# A minibinder against the bacterial UPF0102 protein AKJ08_1667

Target sequence: MSRAPARPSERRARGLAAEARAAAWLEEQGWEILDRNHVCRRGEVDIVASKGDTLVFVEVRSRTGTGFGHPLESISFRKRRRVIAAATDWAVRANLLNQRFIRFDVITVIDRGEGEDELHWIEGAFDAEGAC

Starting binder, 72 residues: PSEEERERRFKEELIEEMRRRARRLRRRRRSAQDAEDAETLSMLANYLEENPGKTTPDSARLFLNFLRIVME

The predicted pose of the binder on its target:
């Protein structure tokens, strides 16, 4: 009968866990985490990391495994623009506008239940032009 | 014109457009978003002007995309 939405604390806790998992994964892959949860009025980006000459802005998604055959959803056009705007704001304020490569990645953390998870890392999920 | 000259002219035009948009935002609206957008555009324009030859293709694309977002 009740149609109460998932509590905000539950959604935030799941998102924070997925972000921490993604950040740990990136560190294991040799990336340095420069910032997390950067927010400006036009958008947000979950993780900012660097490795060599590459600066990466990462959107982290949290999912629960619910069905066979469902593909991972692409990041919407609006969300990609929010990430690009937040990335611009971050880079300007950090004075890191001379990076040779700037990349936008998506990491999806899928909770399979029973303490199991699955991590999917899409490097270059969209480009800096916001073309997607 | 050479590739380098084309890139220089594009950069100059981008600086001019960013500054024009920042001035428009400051004159027409005083919302917090307009103020933040104007500040960001001004900082980007100043960076481009003060750092000739240091802007990478990826950073230039980022700046252009931000300008497009603000213009919508």
């Amino acid at each position: 009968m009740s149609r109460a939405p998932a509590r905000p604390s539950e959604r935030r806790a799941r998102g924070l866990a997925a972000e921490a998992r993604a950040a740990a994964w990136l560190e294991e892959q040799g990336w340095e985490i420069l910032d997390r949860n950067h927010v400006c009025r036009r958008g947000e980006v979950d993780i900012v990391a660097s490795k060599g000459d590459t600066l990466v802005f990462v959107e982290v998604r949290s999912r629960t495994g619910t069905g066979f055959g469902h593909p991972l959803e692409s990041i919407s056009f609006r969300k990609r623009r929010r990430v690009i705007a937040a990335a611009t704001d971050w880079a300007v304020r950090a004075n890191l506008l001379n990076q040779r490569f700037i990349r936008f990645d998506v990491i999806t953390v899928i909770d399979r239940g029973e303490g199991e998870d699955e991590l999917h890392w899409i490097e270059g999920a969209f480009d800096a032009e916001g073309a997607c | 014109p050479s590739e380098e000259e084309r890139e220089r002219r594009f950069k100059e035009e981008l600086i001019e457009e960013m500054r024009r948009r920042a001035r428009r935002l400051r004159r027409r609206r005083r919302s917090a978003q307009d103020a933040e957008d104007a500040e960001t555009l001004s900082m980007l324009a100043n960076y481009l002007e003060e750092n000739p030859g240091k802007t990478t293709p990826d950073s230039a694309r980022l700046f252009l995309n931000f300008l497009r977002i603000v213009m919508e």

The site combines a helical face of the target, including Arg81, Ile84, Ala85, Thr88, Asp89 and Val92, with a loop and strand running from Leu97 to Phe104. A loop carrying Arg41 and Arg42 and the target's tail, with Ala128, Glu129 and Cys132, complete it. The binder meets this surface mainly with its second and third helices and the loop between them.

All structures and effects on binding here are computed predictions, not measurements. Each trial makes one or more swaps in the best design so far, called the reference, which at first is the starting binder.

## The third helix and the target's arginines

Trial 1 combines D58E and I69W. The binder's Asp58 lies against target Phe101 and Ile102 and hydrogen-bonds to the Ile102 backbone, while its Ile69 rests on target Arg42, Arg81 and Ile84. Relative to the reference, the pair is predicted to strongly disfavor complex formation. No reliable bound arrangement emerges. Glutamate may overshoot the backbone, or tryptophan may crowd its neighbors, but the effects cannot be separated.

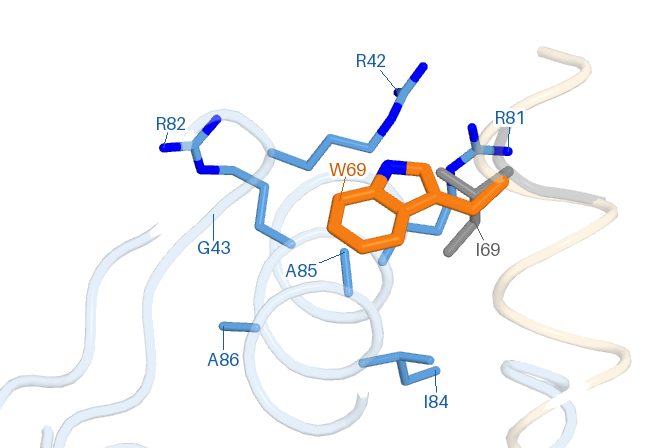
I69W is laid onto the reference pose near target Arg42, Arg81 and Ile84, with the old side chain gray, the new one orange and target residues blue. Only one of the repeated predictions is pictured each time, with dashes for its possible hydrogen bonds; some don't hold up in repeat predictions, and the text doesn't count them.

Trial 2 makes A32V and D37E in the second helix. The binder's Ala32 touches target Arg41, and its Asp37 forms a salt bridge with target Arg42. If both are introduced, the predicted verdict is severe impairment. Glu37 bridges both arginines and the binder's Asp34 also pairs with Arg41, but Val32 finds no lasting partner. The binder's Glu36 loses its packing and backbone hydrogen bond with Arg41, and its Arg21 comes near the like-charged Arg42. The extra salt bridges may come at the price of a poorer fit.

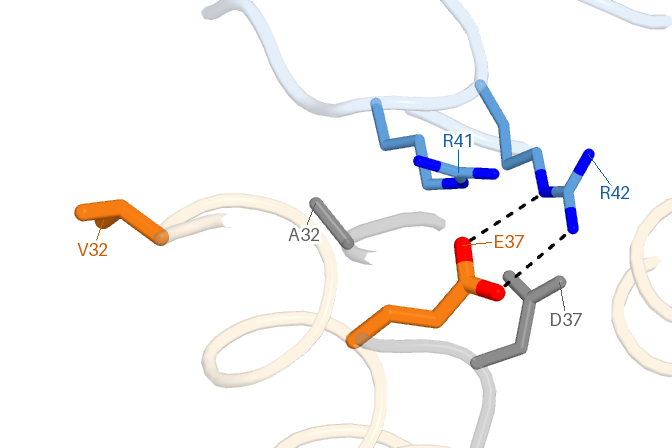
D37E and A32V are shown with target Arg41 and Arg42.

Trial 3 makes D58F alone, replacing the aspartate that bonds to the backbone of target Ile102. Think of it as a major predicted downgrade to binding. The model cannot place the binder with confidence. A phenyl ring cannot make that hydrogen bond and needs more room, so a short polar side chain probably suits this strand better.

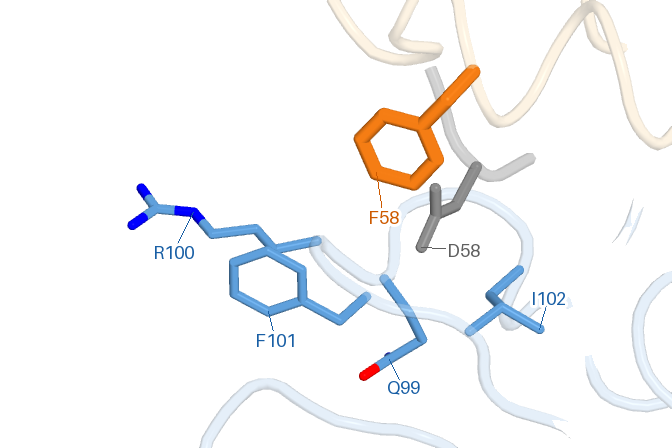
D58F is laid onto the reference pose beside target Arg100, Phe101 and Ile102.

Trial 4 is V70F, at a binder valine that only grazes target Arg42. In the modelled complex, the variant binds far less favorably than the reference. Its placement is uncertain, and so faint an original contact does not explain the loss. Perhaps the ring disturbs the binder's own packing.

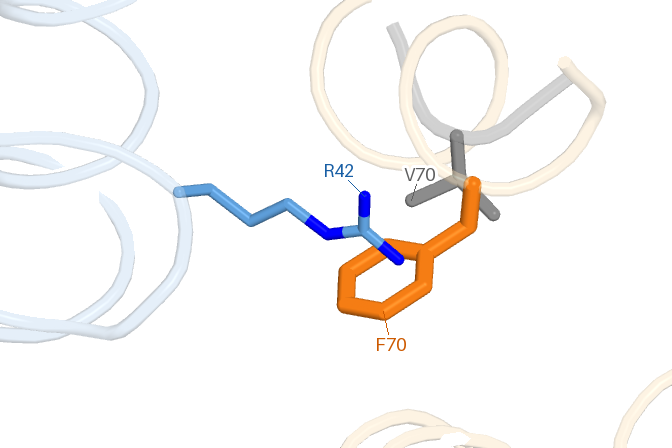
V70F is shown near target Arg42.

## The second helix and the loop that follows

Trial 5 is Y47I, where the binder's tyrosine leans on target Leu97. The predicted outcome, with the reference as the point of comparison, is a large loss. Ile47 only brushes target Leu97 and Asn98. The binder's Asn51 picks up Asn98, but its Thr56 lets go of it, and its Glu36 loses the bond to the target Arg41 backbone. Isoleucine is hydrophobic, but it likely lacks the reach and broad face of the ring.

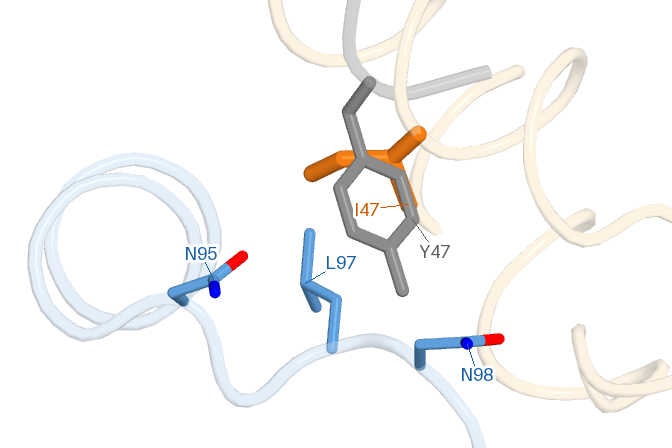
Y47I is shown with target Asn95, Leu97 and Asn98.

Trial 6 pairs E36Q with Y47S, again replacing the ring on target Leu97. The binder's Glu36 lies along target Arg41, bonds to its backbone and sits near the like-charged target Asp89. The prediction is that these swaps leave the binder holding the target much less tightly. No dependable complex appears. Serine offers Leu97 even less surface than isoleucine, making it a suspect, though this trial cannot assign blame.

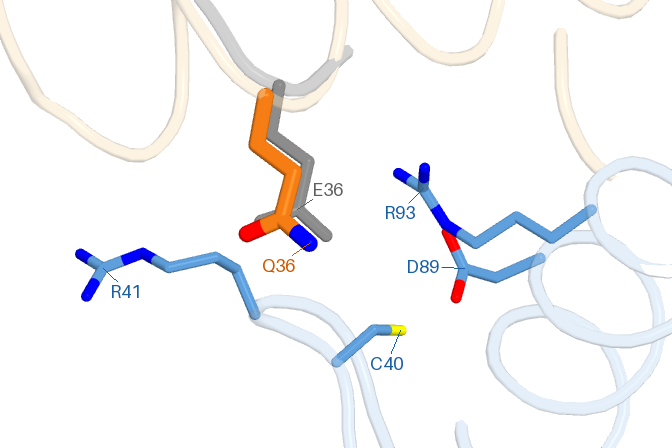
E36Q is shown among target Cys40, Arg41, Asp89 and Arg93.

Trial 7 is T56S, in the binder's loop. Thr56 touches target Asn98, Gln99 and Arg100 and hydrogen-bonds to the Gln99 backbone. Relative to the reference, the swap seems in the model to favor complex formation, and this variant becomes the reference. Ser56 keeps the hydrogen bond and the Arg100 contact. The binder's Ser59 now also bonds to the Gln99 backbone, and its Leu62 shifts from target Phe104 to Ile102. Dropping a methyl while keeping the hydroxyl may let the two loops fit together better.

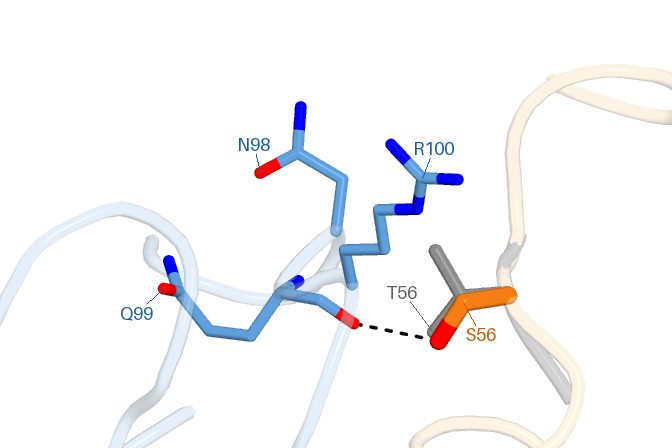
T56S is shown beside target Asn98, Gln99 and Arg100.

Trial 8 makes Q33I and D37S. Both original binder residues touch target Arg42, Asp37 through a salt bridge. With these swaps introduced, the computed verdict is heavy impairment. The binder no longer settles into a convincing position. Serine cannot supply the charge that pairs with Arg42, a plausible cause, although the isoleucine arrives with it.

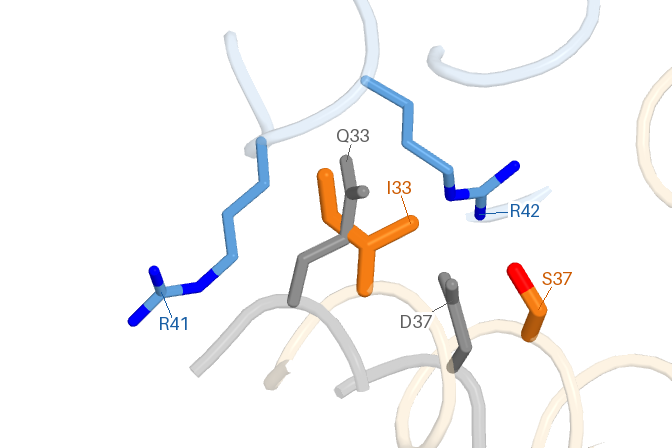
Q33I and D37S are shown with target Arg41 and Arg42.

Trial 9 is K54N, at a binder loop lysine that scarcely reaches target Asn98. Think of this swap as a steep downgrade to predicted binding. The model finds no trustworthy pose, and the contacts do not say why. Asparagine has different backbone preferences and might reshape the loop.

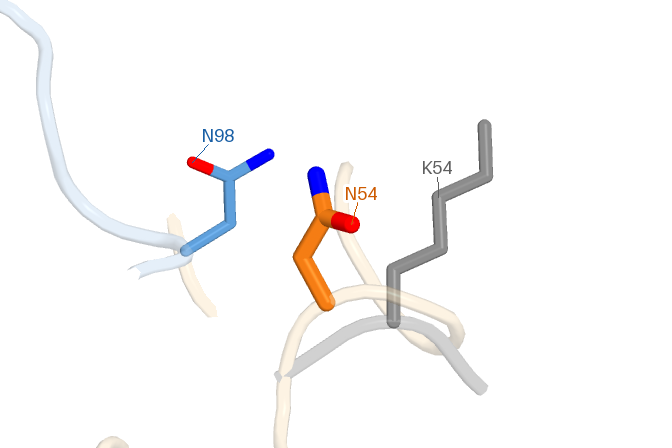
K54N is laid onto the reference pose near target Asn98.

## The target's helical face, tail and arginine loop

Trial 10 combines T40I and N65A. The binder's Thr40 skims target Thr88, Asp89 and Val92, while its Asn65 touches target Ala128 and bonds to its backbone. In the modelled complex, the variant binds more favorably than the reference, so both swaps are carried forward. Ile40 settles against Asp89, and Ala65 still touches Ala128 without the hydrogen bond. The binder's Glu36 also loses its bond to the target Arg41 backbone. Isoleucine may fill space better, and both new residues suit a helix better than the old ones, but neither earns the credit alone.

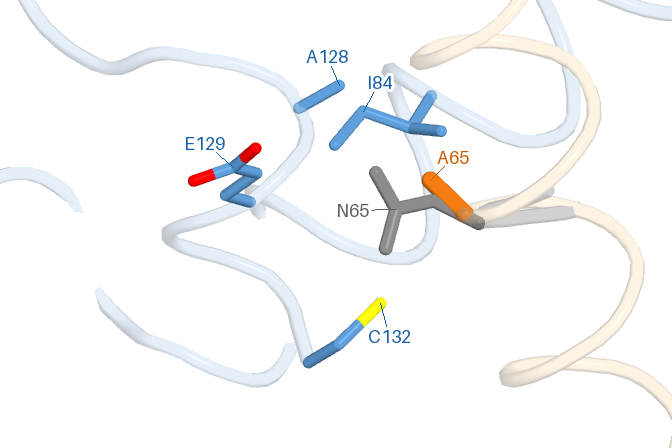
N65A is shown with target Ile84, Ala128, Glu129 and Cys132.

Trial 11 makes Q33I by itself, where the binder's glutamine rests on target Arg42. The computed outcome against the reference is a wash, and the swap is not kept. Ile33 touches both Arg41 and Arg42, while the binder's Glu36 trades a salt bridge with Arg41 for a backbone hydrogen bond. This points to D37S as the likelier problem in trial 8, although the reference has changed since.

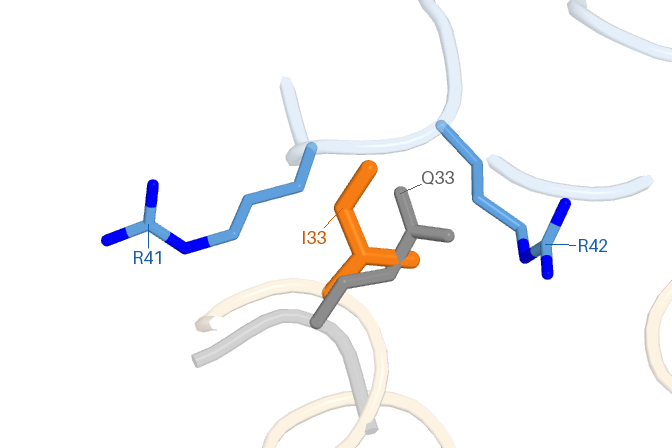
Q33I is shown against target Arg41 and Arg42.

Trial 12 makes F66M and R68H. The binder's Phe66 covers target Ala85 and Thr88, and its Arg68 touches target Cys132. Going by the prediction, the pair probably leaves the binder gripping the target far less tightly. Both new residues keep those partners, yet the binder's Ser56 loses target Gln99 and Arg100, and its Ala32 loses target Arg41. A changed fit in the third helix may shift the whole binder, though either swap could be responsible.

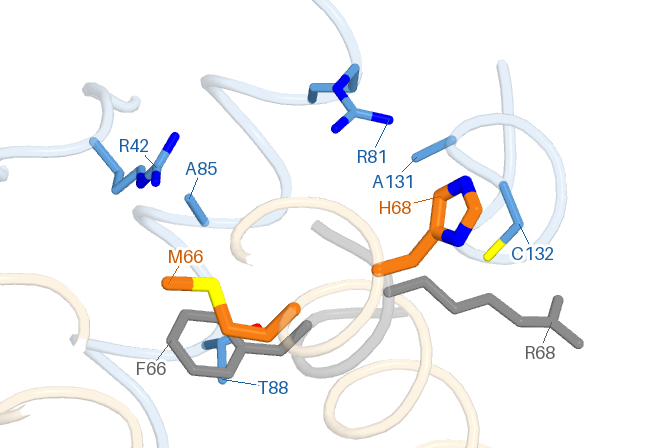
F66M and R68H are shown with target Ala85, Thr88 and Cys132.

Trial 13 pairs E36Y with R61H. The binder's Glu36 forms a salt bridge with target Arg41 close to target Asp89, and its Arg61 lies against target Glu129. Relative to the reference, the pair seems to leave predicted complex formation about unaffected, and it is not kept. Tyr36 spreads over target Cys40, Arg41, Arg42 and Asp89 and hydrogen-bonds to Asp89, while His61 bonds to Glu129. The salt bridge goes, as do the binder's Ile40 contact with Asp89 and Leu62 contact with target Ile102. Gains and losses may simply cancel.

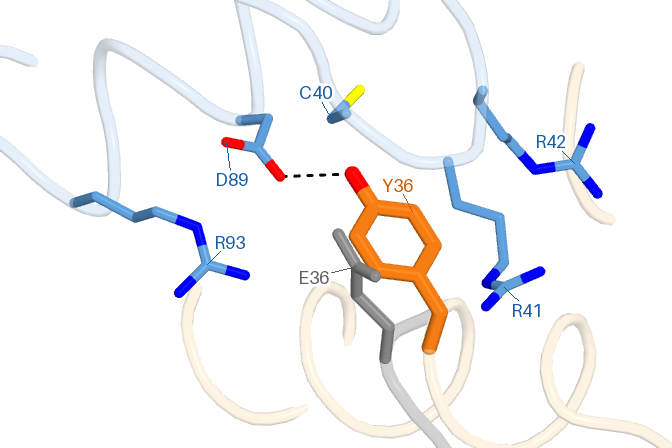
E36Y is shown among target Cys40, Arg41, Arg42 and Asp89.

## Around target Arg41, Arg42 and Arg81

Trial 14 is A32M, at the binder alanine touching target Arg41. If it is introduced, the predicted verdict is essentially no change, and the reference stays. Met32 touches the same arginine and adds no partner, so its extra length probably finds little to bury.

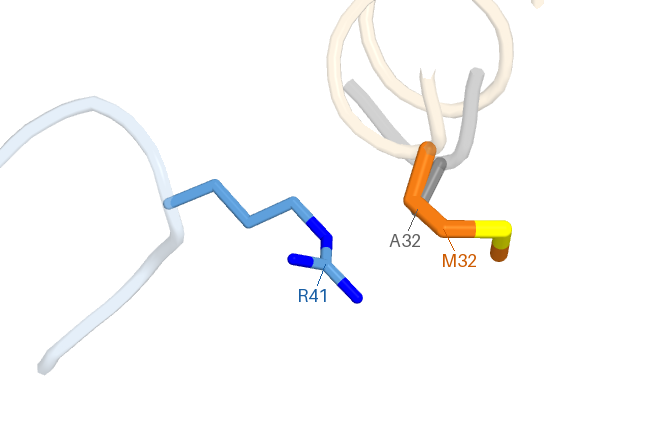
A32M is shown beside target Arg41.

Trial 15 is V70D, returning to the binder valine at the fringe of target Arg42. Think of it as a large downgrade in the binding prediction. Asp70 stays at that fringe and forms no salt bridge. The binder's Glu72 loses its salt bridge with target Arg81, and its Leu44 leaves target Thr88. Taken with V70F, this suggests that a compact nonpolar residue here helps position the third helix.

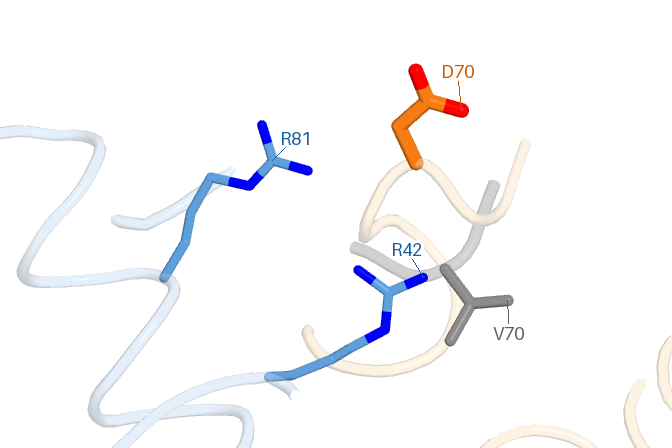
V70D is shown near target Arg42 and Arg81.

Trial 16 is Q33F, again replacing the binder glutamine on target Arg42. In the modelled complex, the variant binds about as favorably as the reference and is set aside. Phe33 touches both target Arg41 and Arg42, as isoleucine does, while the binder's Ala32 loses Arg41. The position seems open enough to accept quite different shapes without profiting from them.

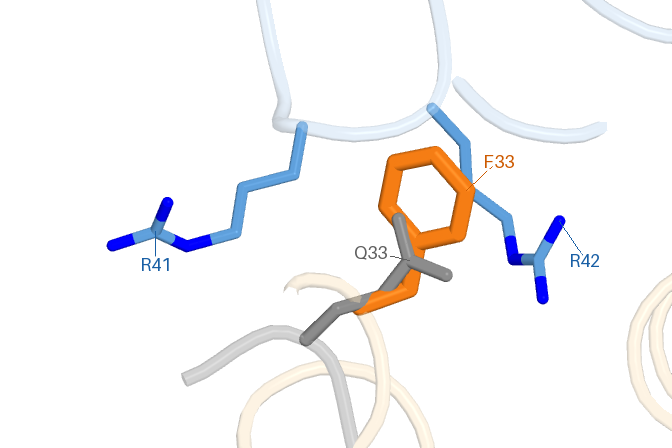
Q33F is shown against target Arg41 and Arg42.

Trial 17 is I69L, where the binder's isoleucine contacts target Arg42, Arg81 and Ile84. Compared with the reference, the predicted outcome is a wash, so isoleucine stays. Leu69 keeps both arginines but loses Ile84, which the binder's Leu62 takes up while leaving target Ile102. A similarly sized aliphatic group apparently serves equally well against the arginines' hydrocarbon stems.

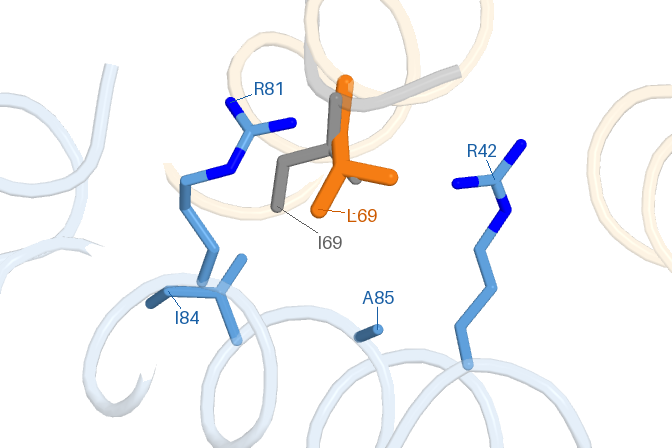
I69L is shown with target Arg42, Arg81, Ile84 and Ala85.

Trial 18 makes E36Q alone, at the binder glutamate that pairs with target Arg41 near target Asp89. It is expected to leave the binder holding the target about as tightly, and it is not adopted. Gln36 still lies along Arg41 and bonds to its backbone. That bond and relief from Asp89's repulsion may offset the lost salt bridge. Y47S thus looks the likelier cause in trial 6, allowing for the different reference.

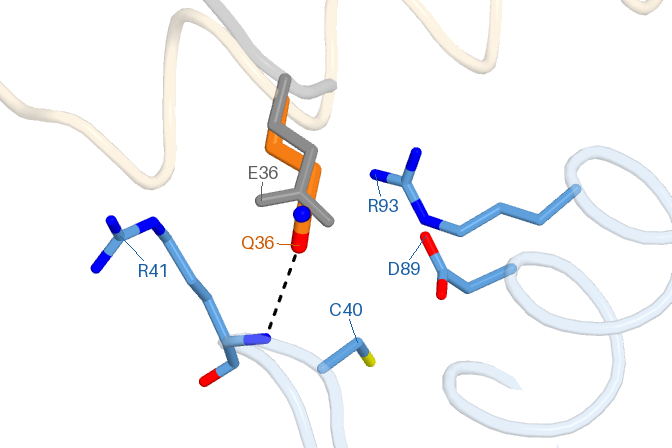
E36Q is shown with target Cys40, Arg41, Asp89 and Arg93.

## The whole interface

The best design carries T40I, T56S and N65A. It is predicted to bind far better than the starting binder, with a confidently modelled interface.

Final binder: PSEEERERRFKEELIEEMRRRARRLRRRRRSAQDAEDAEILSMLANYLEENPGKTSPDSARLFLAFLRIVME

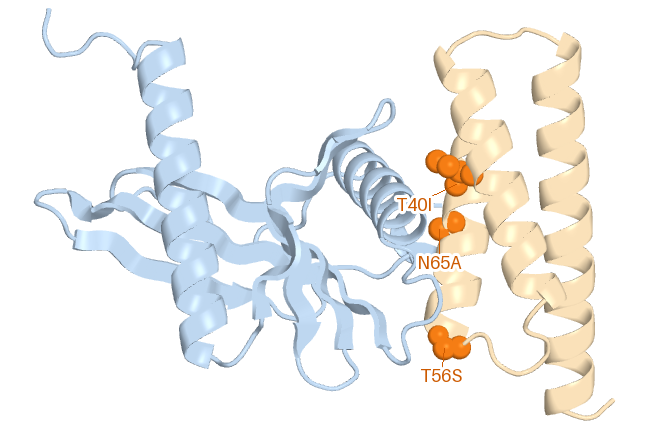
The final complex shows the target in pale blue, the binder in pale orange and the side chains changed from the start as orange spheres.

Against the target's stretch from Leu97 to Ile102, the predictions favor small polar binder residues that bond to backbone: Ser56, Asp58 and Ser59. Beside them, they favor keeping the binder's Lys54, whose backbone bonds to target Asn98 in the final design, and the ring of its Tyr47 on target Leu97.

Along the target's helical face, the favored design presents nonpolar side chains: Ile40, Met43, Leu44, Phe66, and isoleucine or leucine at 69. Its Ala65 meets the target's tail. The evidence for Ile40, Ala65 and Phe66 comes only from paired swaps, and Met43 and Leu44 are untested.

At the arginines, the predictions favor keeping the binder's Asp37 opposite target Arg42, again on paired evidence, and its untested Glu72 pairs with target Arg81. Binder positions 32, 33 and 36 accept some variety without predicted gain. The changes to avoid are a bulky ring at 58, a smaller side chain at 47, asparagine at 54, and an aromatic or acidic replacement for Val70.